Designing an antibody Fv against a DUF5678 domain-containing protein

The target is a DUF5678 domain-containing protein from Bacteria candidate phyla: MAVEKRFFEDMEWAEQHHDELLRKYGIRWIAIYNKQVVADGPSISKVEEKARAKTGKKHIPVYFLESGSNIYAG

The starting Fv, numbered sequentially along each chain: VH: EVQLVQSGAEVKKPGESLKISCQAFGYTFRYYAYEWIRQMPGQGLEWIGLIVPELSFINYNENFKGQATLSADKSSSTAYLQWSSLKASDTAMYFCARSNLIGGPLGLLYYWGQGTMVTVSS VL: DVVMTQTPLSLPVTPGEPASISCTSGQSLVNSNGRRSLHWYLQKPGQSPKLLIYKVSNRFSGVPDRFSGSGSGTDFTLKISRVEAEDVGVYFCSQFRNAQLTFGQGTKLEIK

All structures and binding effects described here are computed, and it would take experiments to confirm them.

What happens with heavy-chain G103T and light-chain S61N? Heavy-chain Gly103, in CDR-H3, forms a backbone-to-backbone hydrogen bond with target Val62, while light-chain Ser61, in CDR-L2, has no lasting target contact.

Prediction: The pair probably impairs binding, so the starting design remains the baseline, the best design so far. The variant cannot be placed reliably on the target. A branched threonine may crowd the meeting of the two backbones, although either substitution could be responsible.

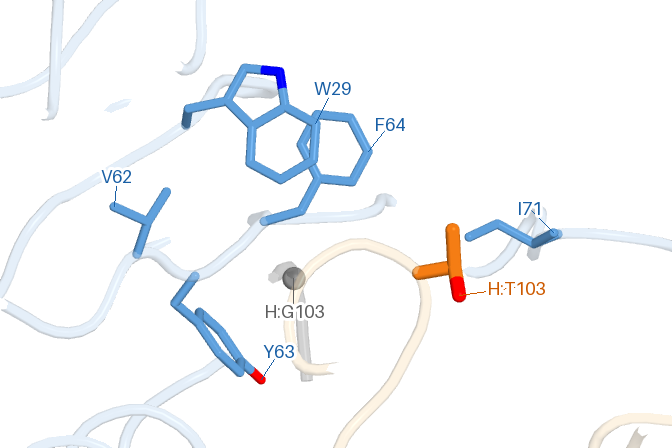
Heavy-chain G103T is laid onto the earlier design's pose, with the old residue gray, the new side chain orange, and target Trp29, Val62, Tyr63, Phe64 and Ile71 blue. These views use one predicted model apiece and draw its polar contacts as dashes; only those that persist from model to model count as bonds in the text.

How do heavy-chain R30K and Y32D fare in CDR-H1? Arg30 forms a salt bridge with target Glu48, and Tyr32 makes no consistent contact.

Prediction: The pair is predicted to improve binding and becomes the baseline. Lys30 gives up the salt bridge and lies near the like charge of target Arg52, while Asp32 has no regular partner, so neither explains the gain directly. The pose shifts, moving heavy-chain Tyr31 from target Ile44 to Phe7 and His59, with a hydrogen bond to the histidine. This new seating may outweigh the contacts lost.

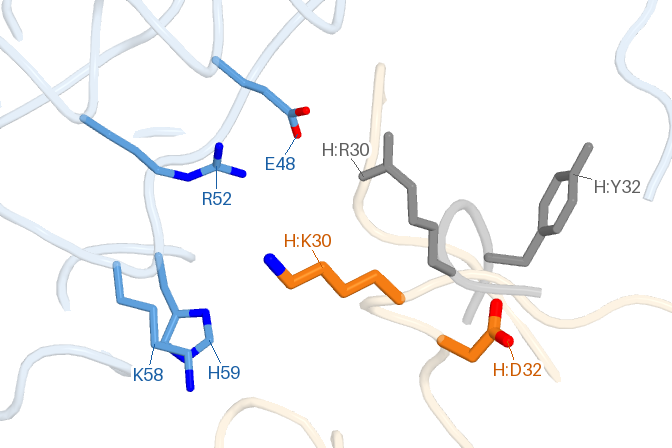
Heavy-chain R30K and Y32D are shown with target Glu48, Arg52, Lys58 and His59.

What about light-chain F96V and A99P in CDR-L3? Both original residues rest against target Phe8, and the backbone of Ala99 hydrogen-bonds to target Glu12.

Prediction: The calculation disfavors this design. Neither new residue holds a target contact, and the shifted pose loses the bond between heavy-chain Gly103 and target Val62. Valine has less reach than phenylalanine, and proline has no backbone NH to donate, so both could contribute.

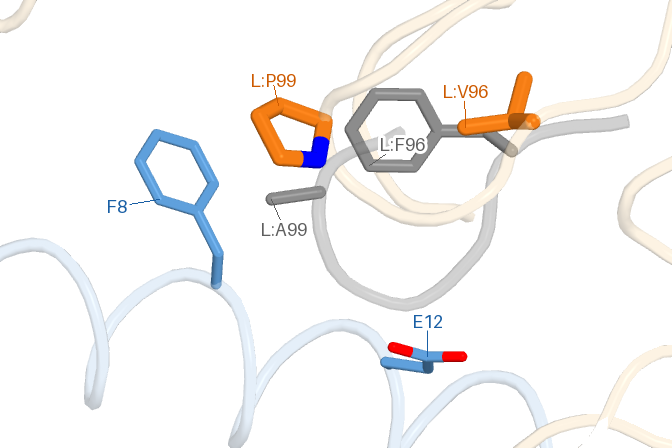
Light-chain F96V and A99P are shown with target Phe8 and Glu12.

Does light-chain L101A make a difference? This CDR-L3 leucine has no persistent contact with the target.

Prediction: It is predicted to impair binding. Alanine makes no regular contact either, but the pose changes, and heavy-chain Leu55 and Phe57 both part from target Glu4. The leucine's bulk may support the binding loops from within the Fv.

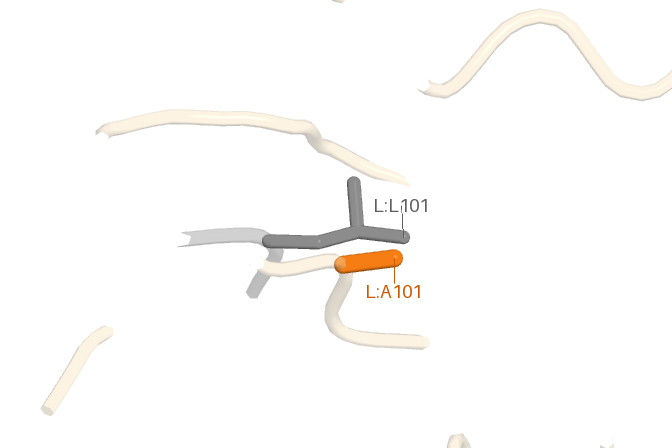
Light-chain L101A is shown with no target residue near enough to draw.

What follows from heavy-chain G103Y with light-chain Y54W? Gly103 makes the backbone bond to target Val62, and Tyr54, a framework residue, only grazes target Asn70 and Tyr72.

Prediction: The design is strongly disfavored by the calculation. The new tyrosine lies against target Trp29 and makes a backbone hydrogen bond to target Tyr72, while the tryptophan meets target Glu66, Asn70 and Tyr72. However, the Val62 bond disappears and heavy-chain Tyr31 leaves target His59. The larger rings seem to find their contacts at the cost of the previous fit.

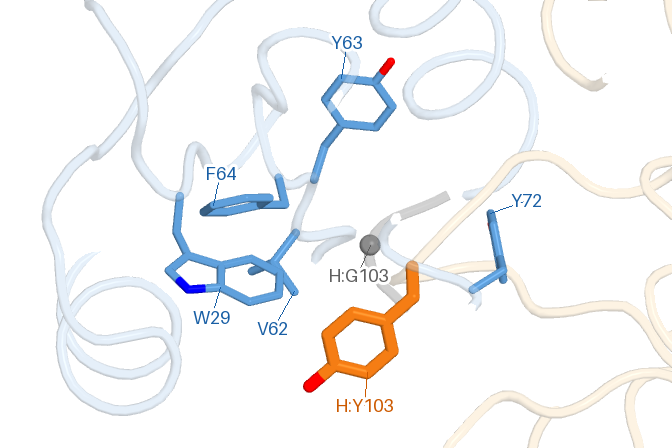
Heavy-chain G103Y is shown with target Trp29, Val62, Tyr63, Phe64 and Tyr72.

How does heavy-chain G103L do alone? It puts an aliphatic side chain on the residue whose backbone pairs with target Val62.

Prediction: Binding is predicted to be greatly impaired, and no dependable pose emerges. Although the nearby target residues are largely hydrophobic, there may be no room for leucine where the backbones meet.

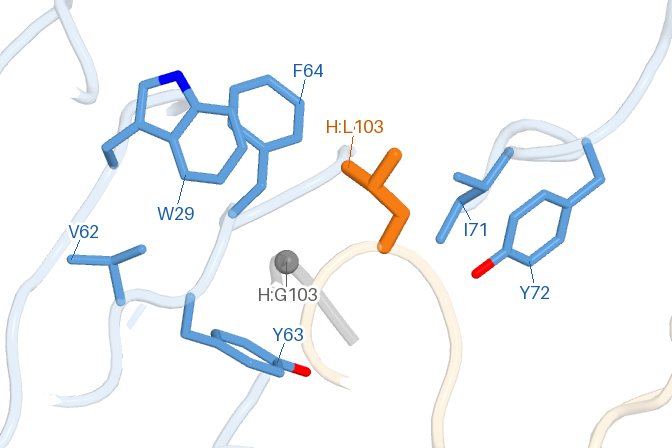
Heavy-chain G103L is shown with target residues including Trp29, Val62 and Phe64.

What does heavy-chain P105L do? This CDR-H3 proline lightly brushes target Glu15 and Tyr72.

Prediction: The calculation strongly disfavors it and yields no reliable placement. With so little direct contact to lose, the likelier cost is in loop shape, which the proline ring restrains.

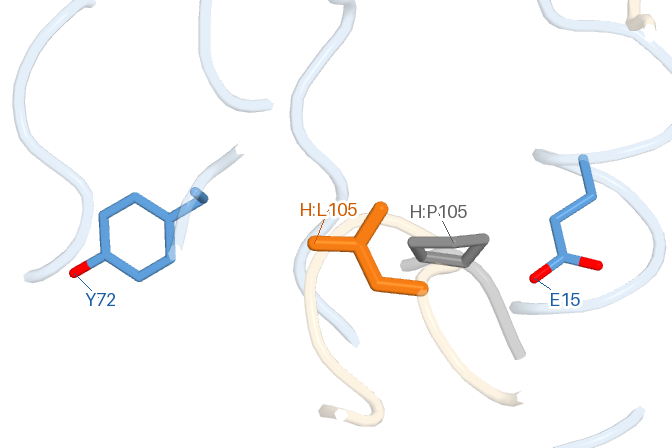
Heavy-chain P105L is shown with target Glu15 and Tyr72.

Does heavy-chain P105I behave differently? The same proline, at the edge of target Glu15 and Tyr72, now gives way to a side chain that branches closer to the backbone.

Prediction: This too is predicted to impair binding severely, and its pose is uncertain. Neither hydrophobic replacement stands in for proline, which supports a role for its backbone geometry.

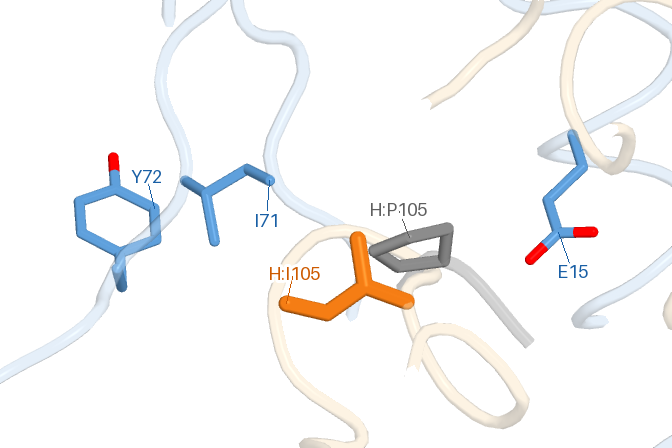
Heavy-chain P105I is shown with target Glu15, Ile71 and Tyr72.

What about heavy-chain G103A, which adds just a methyl group to the glycine bonded to target Val62?

Prediction: Alanine is strongly disfavored, again without a trustworthy pose. Taken with threonine, tyrosine and leucine, it suggests that this position needs glycine, either for close approach or for backbone angles that other residues adopt poorly.

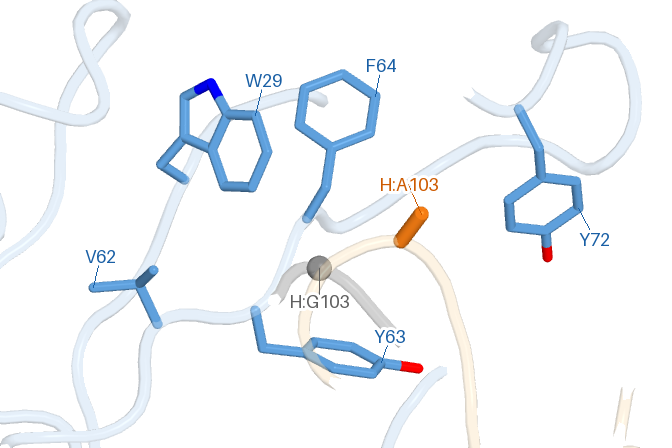
Heavy-chain G103A is shown with target Trp29, Val62, Tyr63, Phe64 and Tyr72.

How does light-chain N58H fare? Asn58, in CDR-L2, makes only glancing contact with target Gly68.

Prediction: The substitution is favored by the calculation and joins the baseline. His58 hydrogen-bonds to the backbone of target Gly68. Its slightly longer reach probably turns a marginal contact into a useful one without disturbing the rest of the interface.

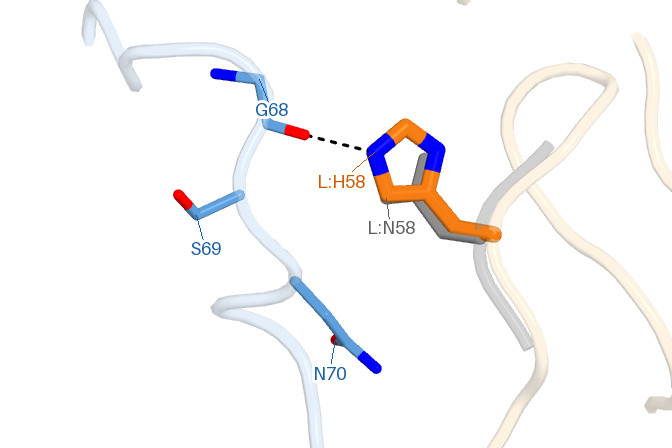
Light-chain N58H is shown with target Gly68, Ser69 and Asn70.

What is the effect of light-chain N98G? Asn98, in CDR-L3, hydrogen-bonds to target Glu12 through its backbone.

Prediction: Computed binding is essentially unchanged, and the baseline keeps asparagine. Glycine makes the same bond, suggesting that the side chain adds little here.

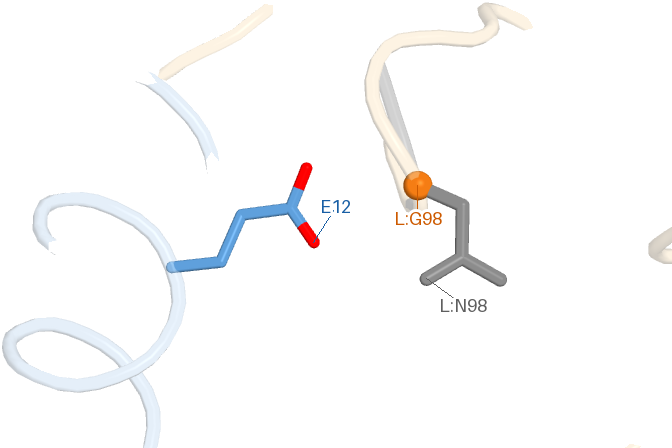
Light-chain N98G is shown with target Glu12.

What if heavy-chain F57Y adds a hydroxyl while light-chain Y54F removes one? Phe57, in CDR-H2, sits against target Glu4 and Phe8, and Tyr54 skims target Ile71 and Tyr72.

Prediction: Together they are predicted to impair binding greatly. Tyr57 retains only target Phe8, and Phe54 settles against target Ile71. The pose shifts, breaking the bond from heavy-chain Gly103 to target Val62. That loss may account for much of the cost, but it cannot be assigned to either substitution alone.

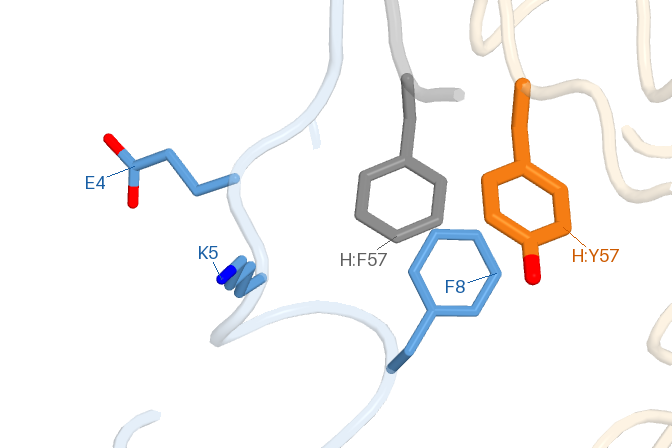
Heavy-chain F57Y is shown with target Glu4, Lys5 and Phe8.

How does heavy-chain G104L turn out? This CDR-H3 glycine has faint contacts with target Met11, Glu15 and Tyr63.

Prediction: It is heavily disfavored by the calculation. Leucine finds no stable partner, and heavy-chain Tyr31 loses its contact with target Phe7 and its hydrogen bond to target His59, despite new packing elsewhere. Like its neighbors, Gly104 probably helps the loop take a shape that fits.

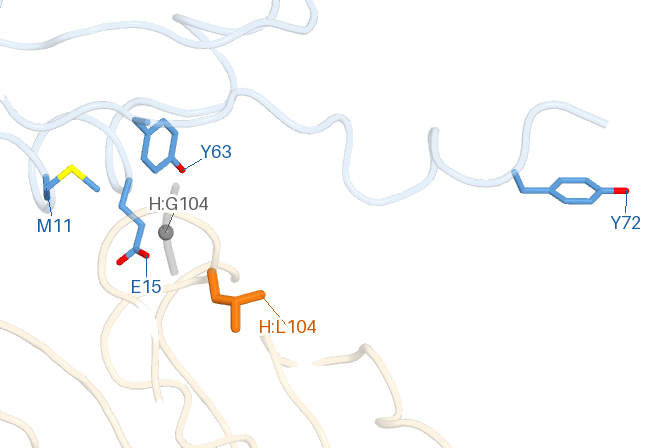
Heavy-chain G104L is shown with target Met11, Glu15, Tyr63 and Tyr72.

What happens when heavy-chain S99Q accompanies light-chain N98G? Ser99, in CDR-H3, has no sustained target contact, and Asn98 makes the backbone bond to target Glu12.

Prediction: The pair is predicted to improve binding, and both substitutions enter the baseline. Gly98 keeps the bond, and Gln99 has no regular target partner. Elsewhere, heavy-chain Ile102, Leu108 and Tyr110 gain contacts with target Ile44, Tyr72 and Gly74, respectively. Since N98G alone is neutral, the gain points to glutamine, by itself or with the glycine, perhaps through an adjustment of CDR-H3.

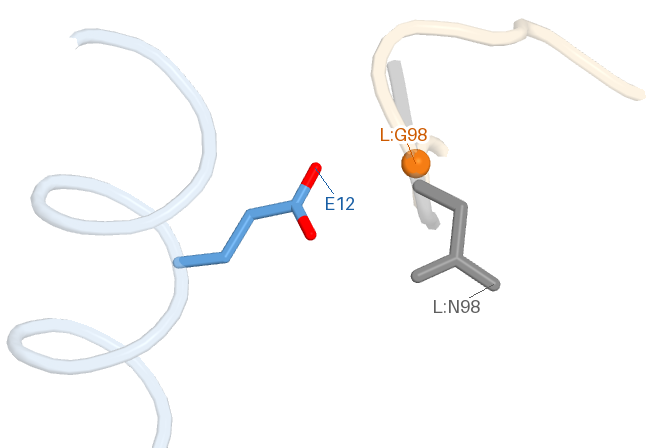
Light-chain N98G, one of this design's substitutions, is shown with target Glu12.

What about heavy-chain S56R and L108P? Ser56, in CDR-H2, makes no consistent contact, while Leu108, in CDR-H3, leans on target Tyr72.

Prediction: The calculation strongly disfavors the pair. Arg56 reaches target Met1, but Pro108 loses the tyrosine. In the altered pose, heavy-chain Leu101 leaves target Phe7 and Phe8, and heavy-chain Ile102 leaves target Ile44. Proline may distort the loop that carries these hydrophobic contacts, though arginine could share in the effect.

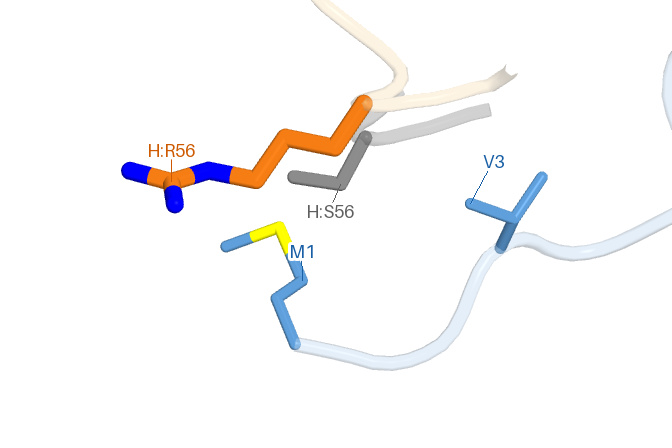
Heavy-chain S56R is shown with target Met1 and Val3.

How do light-chain G98P and A99V compare with the baseline? Both existing residues hydrogen-bond through their backbones to target Glu12, and Ala99 also touches target Phe8.

Prediction: They are predicted to impair binding. Both new residues contact target Phe8, and Pro98 also touches target Glu12, but the hydrogen bonds are gone, consistent in part with proline's missing NH. New salt bridges from light-chain Arg35 to target Asp19 and Glu66 apparently do not compensate.

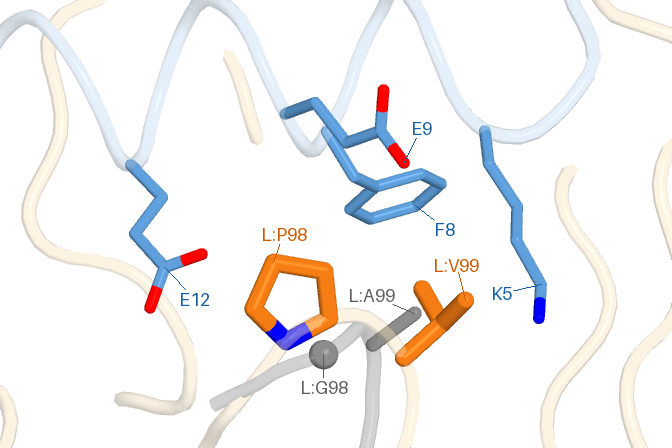
Light-chain G98P and A99V are shown with target Lys5, Phe8, Glu9 and Glu12.

What comes of heavy-chain Y31Q and L55I? Tyr31 in CDR-H1 and Leu55 in CDR-H2 both lie against target Phe7 and His59, and Tyr31 also hydrogen-bonds to that histidine.

Prediction: The design is disfavored by the calculation. Ile55 keeps both contacts and adds target Glu4, whereas Gln31 retains only target Phe7. Losing the tyrosine's hold on target His59 is the more plausible cause, although neither substitution is tested separately.

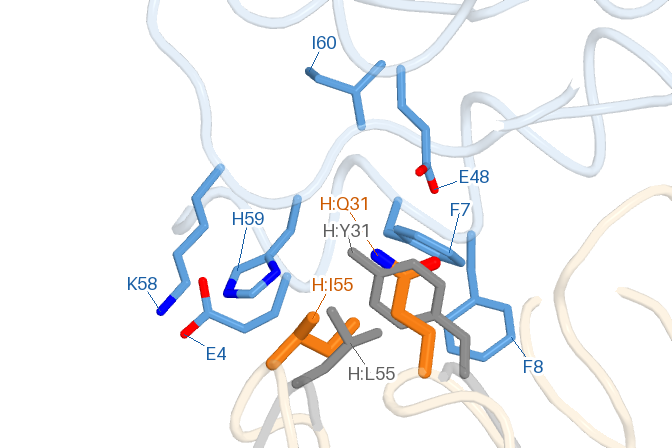
Heavy-chain Y31Q and L55I are shown with target residues including Glu4, Phe7, Phe8 and His59.

The best design overall carries heavy-chain R30K, Y32D and S99Q with light-chain N58H and N98G. It is predicted to bind far better than the starting Fv, and its interface is modelled with confidence.

Its sequence is: VH: EVQLVQSGAEVKKPGESLKISCQAFGYTFKYDAYEWIRQMPGQGLEWIGLIVPELSFINYNENFKGQATLSADKSSSTAYLQWSSLKASDTAMYFCARQNLIGGPLGLLYYWGQGTMVTVSS VL: DVVMTQTPLSLPVTPGEPASISCTSGQSLVNSNGRRSLHWYLQKPGQSPKLLIYKVSHRFSGVPDRFSGSGSGTDFTLKISRVEAEDVGVYFCSQFRGAQLTFGQGTKLEIK

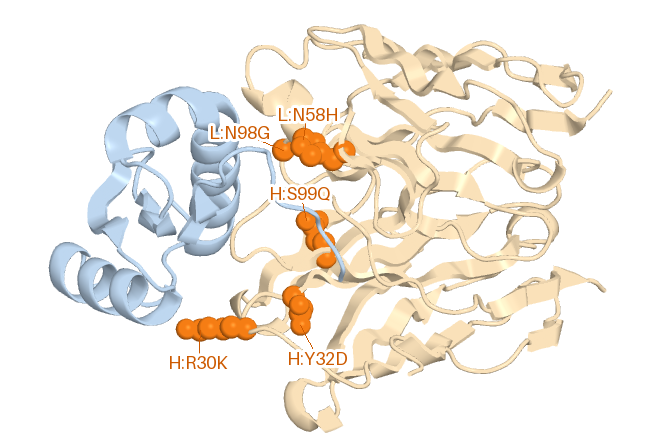
The whole final complex is shown with the target pale blue, the binder pale orange, and the side chains that differ from the start as orange spheres.

For this target, the predictions most clearly favor a CDR-H3 that lays its backbone against the strand bearing target Val62 and Phe64. That means keeping heavy-chain Gly103, Gly104 and Pro105. Around them, the favored design uses hydrophobic heavy-chain side chains: Leu101 against target Phe7 and Phe8, Ile102 against target Trp29 and Ile44, Leu106 against target Met11, and Leu108 against target Tyr72.

The predictions also favor covering target Phe7 and Phe8 with aromatic and aliphatic groups, including heavy-chain Tyr31, Leu55 and Phe57 and light-chain Phe96, with Tyr31 also bonding to target His59. The light chain supplies much of the polar recognition. Its Arg36 and Lys55 pair with target Glu66, its Tyr54 and His58 bond to the backbone of the target loop from Gly68 to Tyr72, and its positions 98 and 99 offer backbone bonds to target Glu12.

The calculations argue against side chains on heavy-chain Gly103 or Gly104, and against designs that put proline at heavy-chain 108 or light-chain 98 or 99. They also suggest that residues without direct contacts deserve care, favoring leucine at light-chain 101 and, in the combination tested, glutamine at heavy-chain 99. Above all, they disfavor extra packing that comes at the expense of the backbone hydrogen bonds.